The target is a bacterial nitrogen regulatory protein of the P-II family.

Target sequence (residues written without a prefix): MKRKLLTVITEQALERQLVQCIKAAGAHGYTITEARGEGQRGVRNADFDQGANIRVEVVCEANVAQQISEELHRRYFRDFAMVLYLSDVEVLRPEKF

Starting antibody Fv (heavy chain H:, light chain L:, each numbered sequentially): VH: QVQLQESGAEVMKPGASVKISCKATGYDVLDSDMEWVKQRPGHGLEWIGEIRFFIGKTYYNEKFKGKATFTADTSSNTAYMQLSSLTSEDSAVYYCARGLLPIDYWGQGTTLTVSS VL: DIELTQSPATLSVTPGDSVSLSCRASQSVKISLHWYQQKSHESPRLLIKYANQLESGIPSRFSGSGSGTDFTLSINSVETEDFGMYFCQQQYGSTFTFGGGTKLEIK

Here is the predicted structure of the unmutated complex.
Amino acid sequence: MKRKLLTVITEQALERQLVQCIKAAGAHGYTITEARGEGQRGVRNADFDQGANIRVEVVCEANVAQQISEELHRRYFRDFAMVLYLSDVEVLRPEKF
Amino acid sequence: QVQLQESGAEVMKPGASVKISCKATGYDVLDSDMEWVKQRPGHGLEWIGEIRFFIGKTYYNEKFKGKATFTADTSSNTAYMQLSSLTSEDSAVYYCARGLLPIDYWGQGTTLTVSS
Amino acid sequence: DIELTQSPATLSVTPGDSVSLSCRASQSVKISLHWYQQKSHESPRLLIKYANQLESGIPSRFSGSGSGTDFTLSINSVETEDFGMYFCQQQYGSTFTFGGGTKLEIK
Repeated sequence: MKRKLLTVITEQALERQLVQCIKAAGAHGYTITEARGEGQRGVRNADFDQGANIRVEVVCEANVAQQISEELHRRYFRDFAMVLYLSDVEVLRPEKF
Repeated sequence: QVQLQESGAEVMKPGASVKISCKATGYDVLDSDMEWVKQRPGHGLEWIGEIRFFIGKTYYNEKFKGKATFTADTSSNTAYMQLSSLTSEDSAVYYCARGLLPIDYWGQGTTLTVSS
Repeated sequence: DIELTQSPATLSVTPGDSVSLSCRASQSVKISLHWYQQKSHESPRLLIKYANQLESGIPSRFSGSGSGTDFTLSINSVETEDFGMYFCQQQYGSTFTFGGGTKLEIK
């Protein structure tokens, strides 16, 4: 079964707000890991190497992924270091997602 | 159950200021944003701006910069909007509304009448 | 600002009729277009979010379609409780804007 993987890499300070957005969009779950990195686009006054960052992953249906990505872009993209992207994935047990 | 309770109707003189309160129950204001919307009879709905509680930032429609000021007391789960230098054009119904994704819950509205 | 133009301004129908309401944006808002109902002397109520997603608790006779600049709210078999004002609203731009509304009234 095909799904989308939404990946968000951003400042740890946004963790609570990201989780609330993900839940409100109806996603079934998410995964958060620590992240470090460096980029030039979508990164404001934060160096990924100097601040605490997170990588948030959500496997969900395409419409849910689109909702989350558009809201995160509108709300946070201009004011926070943030990278968003979508990938196609195959899930082996789709009834669990 | 989410509920937004606004302060009561106000009658004010031109040049005065007014502060409208919006108390949230059924959720923590830190988990969302608060939108403020103006409605005049026959003029539809105008977005005034928003306060994003968690990050402590406010964003205003350009038309309302200098007119509206948002503040909050998160310990009482309450948002405030102050309107300054009132004129007859400020007479309207004012809504607070929760913005989690789209605006999903609205207060009952506060009627403001500005008259000399 | 992104302007939203709703048409028609007024739609007179008999209960049981099916209707469509139009909302056109001056530039693409992708799917960030929402529909609200406002009955007389009441606050707005969210009906449809993200163009086509029915809000929890809203009857299935309501549906939405469109993306980009052209959006439609459809009501299959209008009921007497459905009369009132309908507004579209966009959240794509930095300034949220509302359409001017369509009044759904009894013929």

All structures and binding effects described here are predicted by computation rather than measured in a laboratory.

## Mutant 1: H:Y59D

With H:Y59D, the predicted complex seems about as tightly bound as the starting design, which remains the incumbent. In CDR-H2, H:Y59 hydrogen-bonds to D79 in a target loop. The aspartate forms a salt bridge with neighboring R78 instead, while H:R52 shifts away from R74 and R75 to pair with D79. These exchanges appear to cancel out.

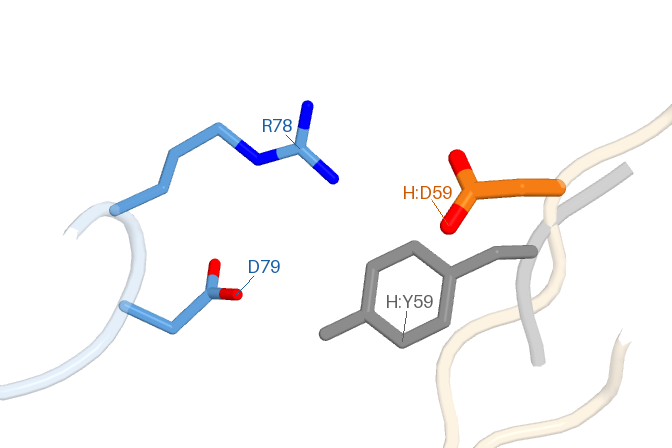
H:Y59D near R78 and D79, with the old side chain in gray, the new one in orange and target residues in blue. Dashes in these pictures mark polar contacts in a single prediction; the description keeps to bonds found in a majority of the models.

## Mutant 2: H:G99Q

Consider H:G99Q. Relative to the incumbent, predicted affinity is raised. The CDR-H3 glycine offers only a backbone hydrogen bond to R75. Glutamine keeps it and adds hydrogen bonds to E71 and R74 on the same helix, although H:L101 loses its backbone bond to R75. An amide both donates and accepts hydrogen bonds, which probably suits a spot between opposite charges. This mutant becomes the incumbent.

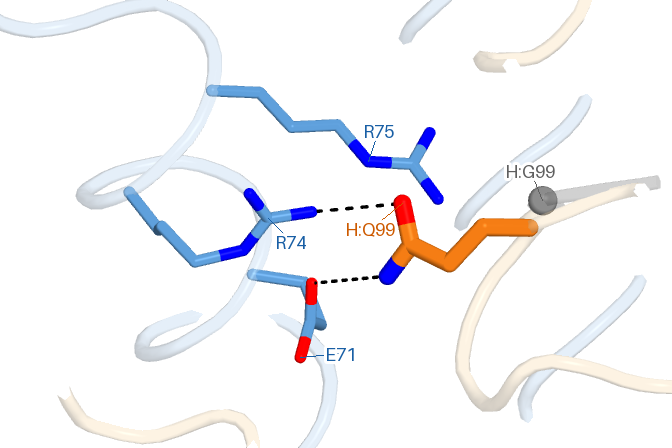
H:G99Q with E71, R74 and R75.

## Mutant 3: H:R52G + H:F54L + L:Y50F

Edited by H:R52G + H:F54L + L:Y50F, the binder is expected to bind far less strongly. In the incumbent, H:R52 hydrogen-bonds to the backbone of R74 and R75, and H:F54 lies against A13, L14 and Q17. L:Y50, in CDR-L2, touches Q67 and hydrogen-bonds to E71. The mutant has no reliably modelled binding position, so new contacts cannot be described, and the loss cannot be assigned to one substitution.

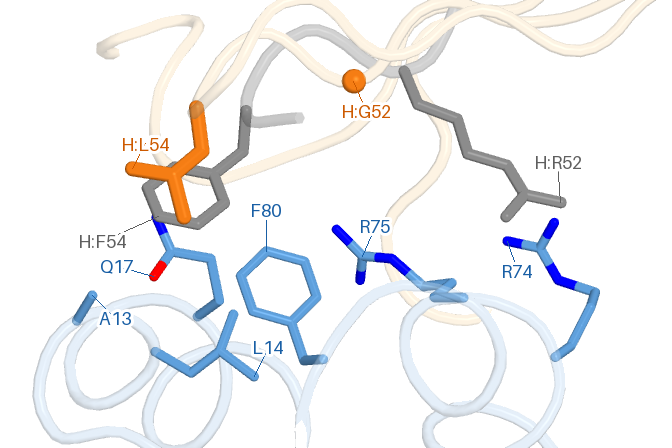
H:F54L and H:R52G with A13, L14, Q17, R74, R75 and F80.

## Mutant 4: H:I55Y

Flag on H:I55Y: possibly no change in predicted affinity. H:I55, in CDR-H2, rests against F80. The larger tyrosine keeps that contact and also reaches L14 and Y76. An aromatic ring is chemically at home among these residues, but the extra contact brings no clear gain, and isoleucine stays.

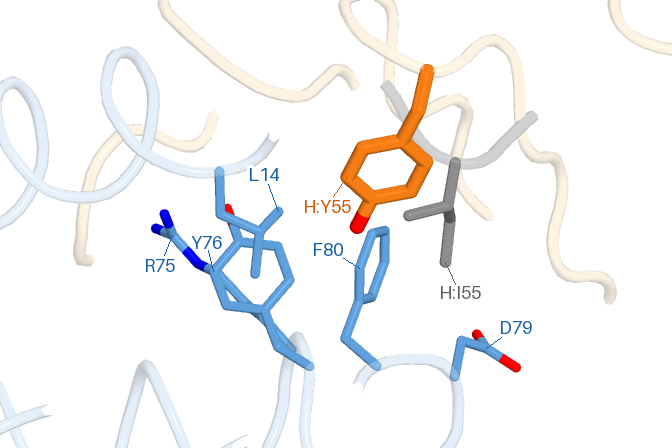
H:I55Y with L14, R75, Y76, D79 and F80.

## Mutant 5: H:D28K + H:L100V + L:Y50F

With H:D28K + H:L100V + L:Y50F in place, the binder is predicted to fall far short of the incumbent. H:D28, in CDR-H1, forms a salt bridge with R16, which a positive lysine cannot reproduce. Valine shortens H:L100, which touches A24 and bonds to R75 through its backbone, and phenylalanine lacks the hydroxyl that L:Y50 offers E71. No dependable complex emerges, so the charge reversal is a plausible but unproven cause.

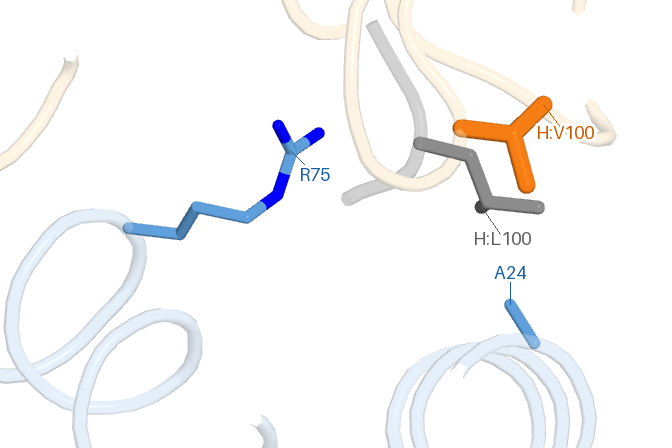
H:L100V with A24 and R75.

## Mutant 6: H:R52S

With H:R52S, the modelled complex seems much more loosely bound, and the binder's placement becomes uncertain. H:R52 sits near the like charge of R74, which might look like a liability. However, it also lies along R75 and hydrogen-bonds to the backbone of both residues near the end of their helix. Serine is probably too short to do either. Losing this arginine could also be enough to explain mutant 3.

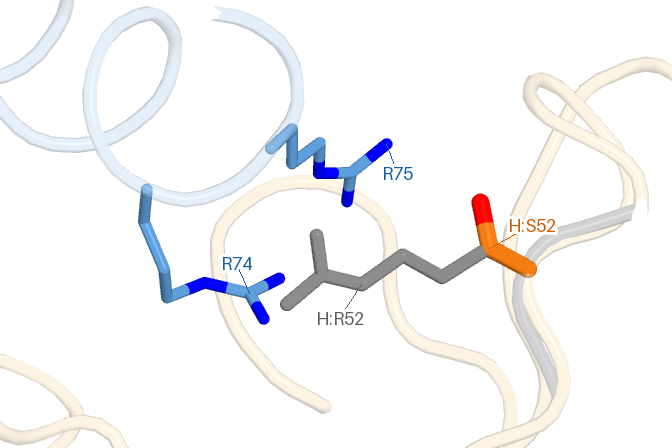
H:R52S with R74 and R75.

## Mutant 7: H:L101V

Consider H:L101V. Predicted affinity is sharply lowered relative to the incumbent. This CDR-H3 leucine nestles against A24, A25 and E71, bridging two target helices. Valine is also hydrophobic, but it is shorter and branches closer to the backbone. The mutant cannot be placed on the target with confidence, which suggests that leucine's reach and shape are needed to fill the space beside the small alanines.

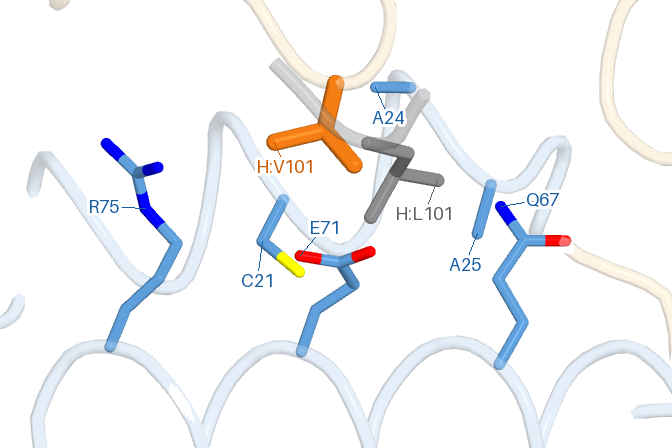
H:L101V with C21, A24, A25, Q67, E71 and R75.

## Mutant 8: L:Y50F

Edited by L:Y50F alone, the binder is expected to bind about as strongly as before. Without the hydroxyl, the hydrogen bond to E71 goes, but the ring lies against both Q67 and E71. L:S32 also loses its hydrogen bond to E70. The hydroxyl thus seems dispensable, pointing to the heavy-chain substitutions as the likelier trouble in mutants 3 and 5. The incumbent keeps its tyrosine.

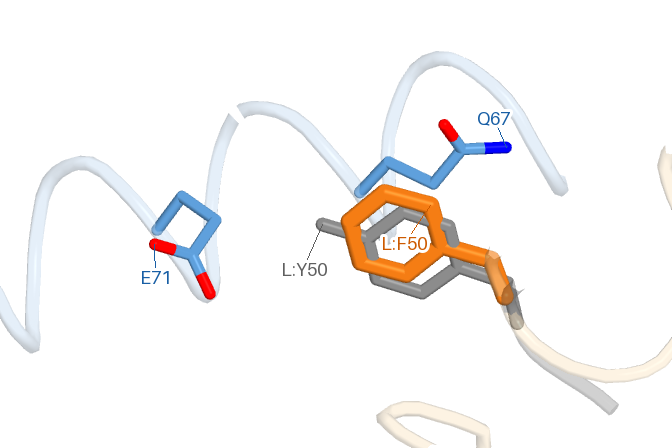
L:Y50F with Q67 and E71.

## Mutant 9: H:D33Q + H:Q99E + H:L100Q

Flag on H:D33Q + H:Q99E + H:L100Q: possible large loss of predicted affinity, with no trustworthy model of the complex. All three positions contact R75 in the incumbent. The substitutions remove the charge behind the H:D33 salt bridge, put an acid where H:Q99 hydrogen-bonds to acidic E71, and make the side chain beside A24 polar. Any of these could contribute, and this mutant does not separate them.

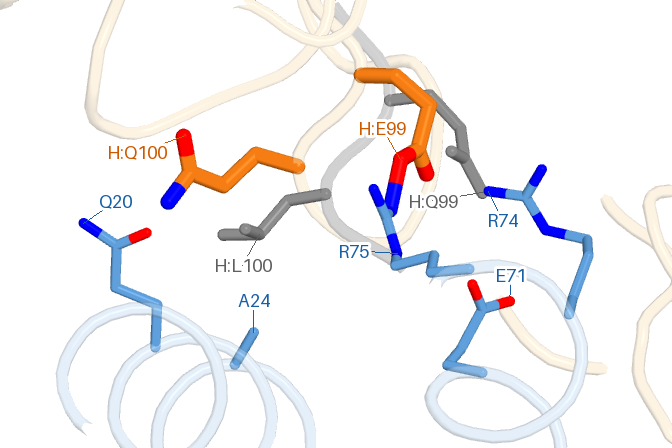
H:Q99E and H:L100Q with Q20, A24, E71, R74 and R75.

## Mutant 10: L:Q53T

With L:Q53T in place, the binder is predicted to outperform the incumbent, and it takes over that role. In CDR-L2, both glutamine and threonine hydrogen-bond to Q67. Elsewhere, L:K30 gains a salt bridge with E70, L:S32 loses its hydrogen bond to E70, and H:R52 approaches the like charge of R78. The shorter side chain may let the light chain settle more favorably, though the local contact alone does not explain the gain.

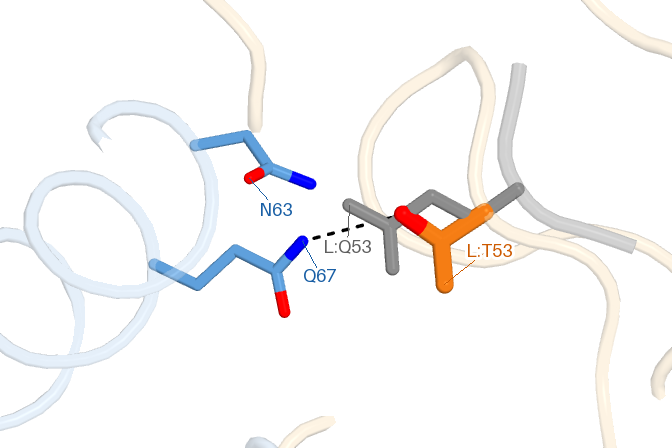
L:Q53T with N63 and Q67.

## Mutant 11: H:D33N + H:F54N + L:K30R

With H:D33N + H:F54N + L:K30R, the predicted complex seems more tightly bound. H:D33, in CDR-H1, by now only grazes R75, and asparagine hydrogen-bonds to Q17 instead. H:N54 gives up phenylalanine's contacts with A13, L14 and F80, but stays against Q17 and hydrogen-bonds to it. In CDR-L1, L:R30 keeps the salt bridge with E70 and adds close side-chain contact.

Nearby, the H:S32 backbone also bonds to Q17, H:L30 meets R16, L:I31 reaches E70, and H:R52 moves clear of R78. The polar network around Q17 is a plausible source of the gain, but no substitution is tested alone. All three pass into the new incumbent.

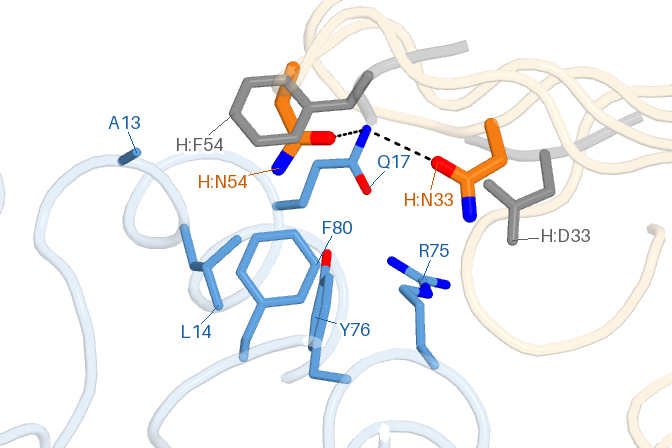
H:F54N and H:D33N with A13, L14, Q17, R75, Y76 and F80.

## Mutant 12: H:N54F + L:R30Y + L:Y50R

Consider H:N54F + L:R30Y + L:Y50R. Relative to the incumbent, predicted affinity is greatly lowered. The restored H:F54 covers L14, Q17 and F80, but the hydrogen bonds from position 54 and H:S32 to Q17 disappear. L:Y30 only brushes Q66 and E70 and cannot form a salt bridge, while L:R50 still touches Q67. Small gains around R74, R75 and Y76 apparently fail to offset the lost polar contacts, though each substitution's share is unknown.

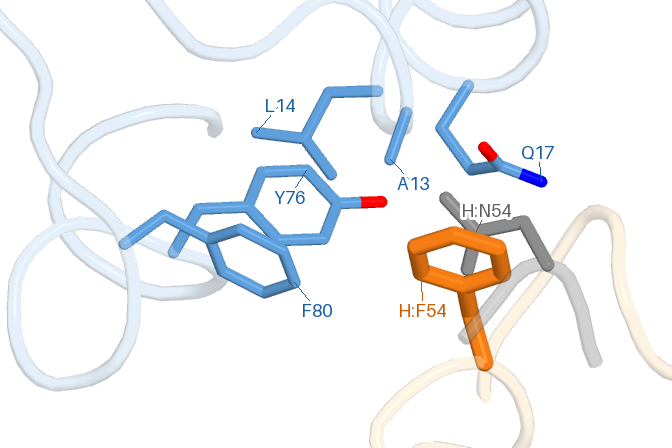
H:N54F with A13, L14, Q17, Y76 and F80.

## Mutant 13: L:Q91D

Edited by L:Q91D, the binder is expected to bind less strongly. In CDR-L3, L:Q91 hydrogen-bonds to E71 and leans against R74. Aspartate gains a salt bridge and a backbone hydrogen bond with R74, but puts a negative charge beside E71. Contacts from H:S32 to Q17, H:L101 to C21 and L:I31 to Q67 also go. Repulsion from E71 and the disturbed fit probably outweigh the new salt bridge.

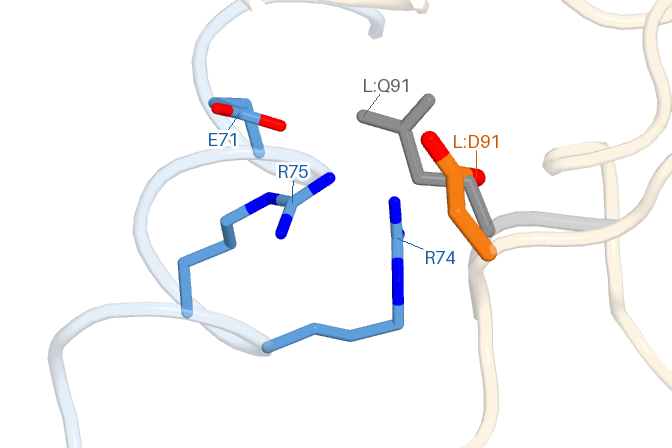
L:Q91D with E71, R74 and R75.

## Mutant 14: L:S94N

Flag on L:S94N: possibly no effect on predicted affinity. The CDR-L3 serine hardly reaches R78, whereas the longer asparagine hydrogen-bonds to it. A bond to a loop arginine may be worth little if water serves that arginine equally well. The substitution is not carried forward.

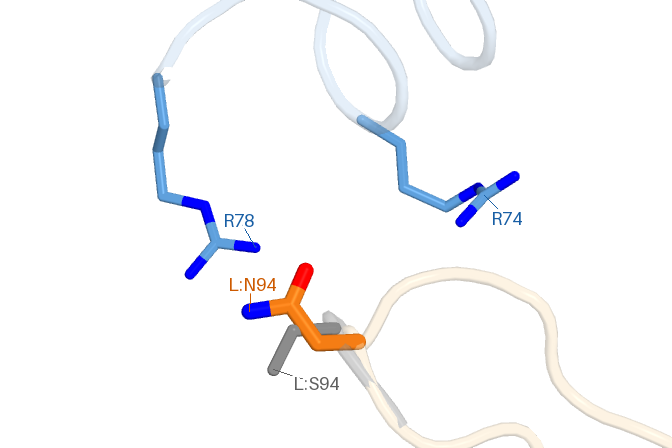
L:S94N with R74 and R78.

## Mutant 15: H:D31E + H:F53L + L:I31F

With H:D31E + H:F53L + L:I31F in place, the binder is predicted to underperform the incumbent by a wide margin. H:E31 preserves aspartate's salt bridge with R16 and its contact with Q20. H:F53 only skims Q17, and leucine makes no lasting contact. L:I31 fits against Q66, Q67 and E70, but the bulkier phenylalanine retains only Q66.

Elsewhere, H:L30 leaves R16, and R74 loses both its salt bridge with H:E50 and its hydrogen bond with H:Q99. The combination seems to unseat the binder from this helix, with no single cause isolated.

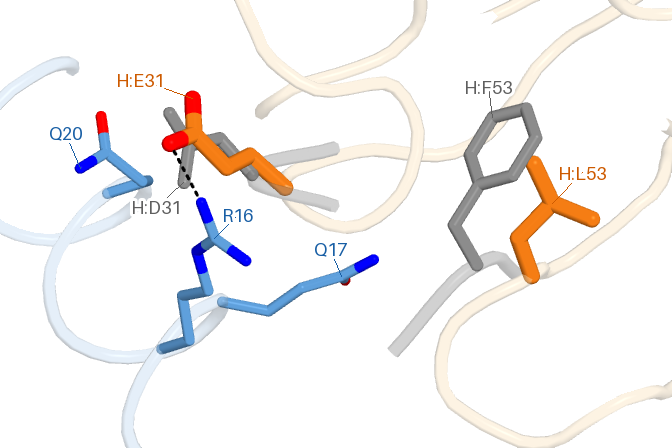
H:D31E and H:F53L with R16, Q17 and Q20.

## Mutant 16: H:L30W + H:F53Y + L:Y50Q

With H:L30W + H:F53Y + L:Y50Q, the modelled complex seems far more loosely bound. H:W30 still touches R16 and adds a backbone hydrogen bond to Q17. H:Y53 remains marginal at Q17, and L:Q50 keeps contact with Q67. H:N54 gains a hydrogen bond to Y76, while H:L101 slips from A24 and E71 toward Q67. That displacement may matter, given mutant 7, but the contacts do not reveal which substitution causes it.

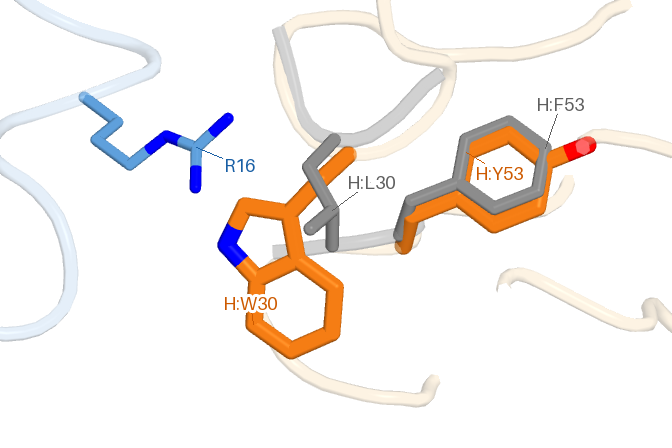
H:L30W and H:F53Y with R16.

## The resulting design

The best design overall is mutant 11, which carries H:D33N + H:F54N + H:G99Q + L:K30R + L:Q53T. It is predicted to bind far better than the starting design, with a confidently modelled interface.

Final sequence: VH: QVQLQESGAEVMKPGASVKISCKATGYDVLDSNMEWVKQRPGHGLEWIGEIRFNIGKTYYNEKFKGKATFTADTSSNTAYMQLSSLTSEDSAVYYCARQLLPIDYWGQGTTLTVSS VL: DIELTQSPATLSVTPGDSVSLSCRASQSVRISLHWYQQKSHESPRLLIKYANTLESGIPSRFSGSGSGTDFTLSINSVETEDFGMYFCQQQYGSTFTFGGGTKLEIK

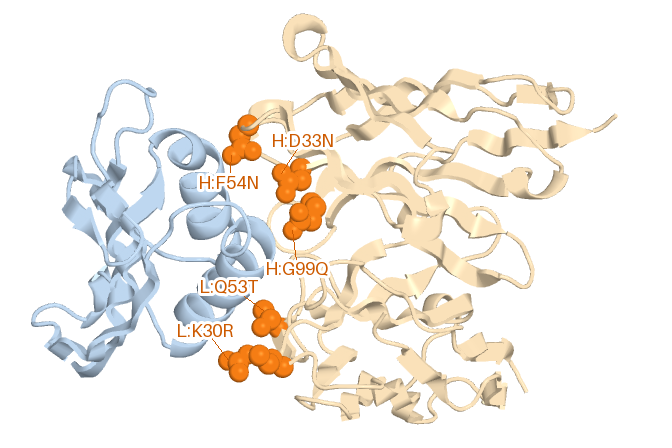
The whole final complex, with the target in pale blue, the binder in pale orange and side chains that differ from the start as orange spheres.

## What the target wants

The predictions favor a binder that spans two helices. On the helix carrying E71, R74 and R75, they favor neutral amides at H:Q99 and L:Q91, where the target's opposite charges sit together. H:R52 supplies a long side chain that reaches the target backbone, and H:E50 and L:F96 also engage R74. Further along, L:R30 pairs with E70, L:I31 fits against Q66, Q67 and E70, and the short, polar L:T53 bonds to Q67. Either tyrosine or phenylalanine serves at L:50.

On the other helix, the best design meets R16 with the acids H:D28 and H:D31, and Q17 with the amides H:N33 and H:N54, although these positions are only varied in combinations. H:L100 covers Q20 and A24, while H:L101 fills the space by C21, A24, A25 and E71.

The predictions argue against shortening H:R52 or H:L101 and against placing an acid beside E71. Both combinations that remove the ring at L:50 also fare badly, though other substitutions share the blame. New contacts with the R78 to F80 loop or its neighbors bring no clear predicted benefit.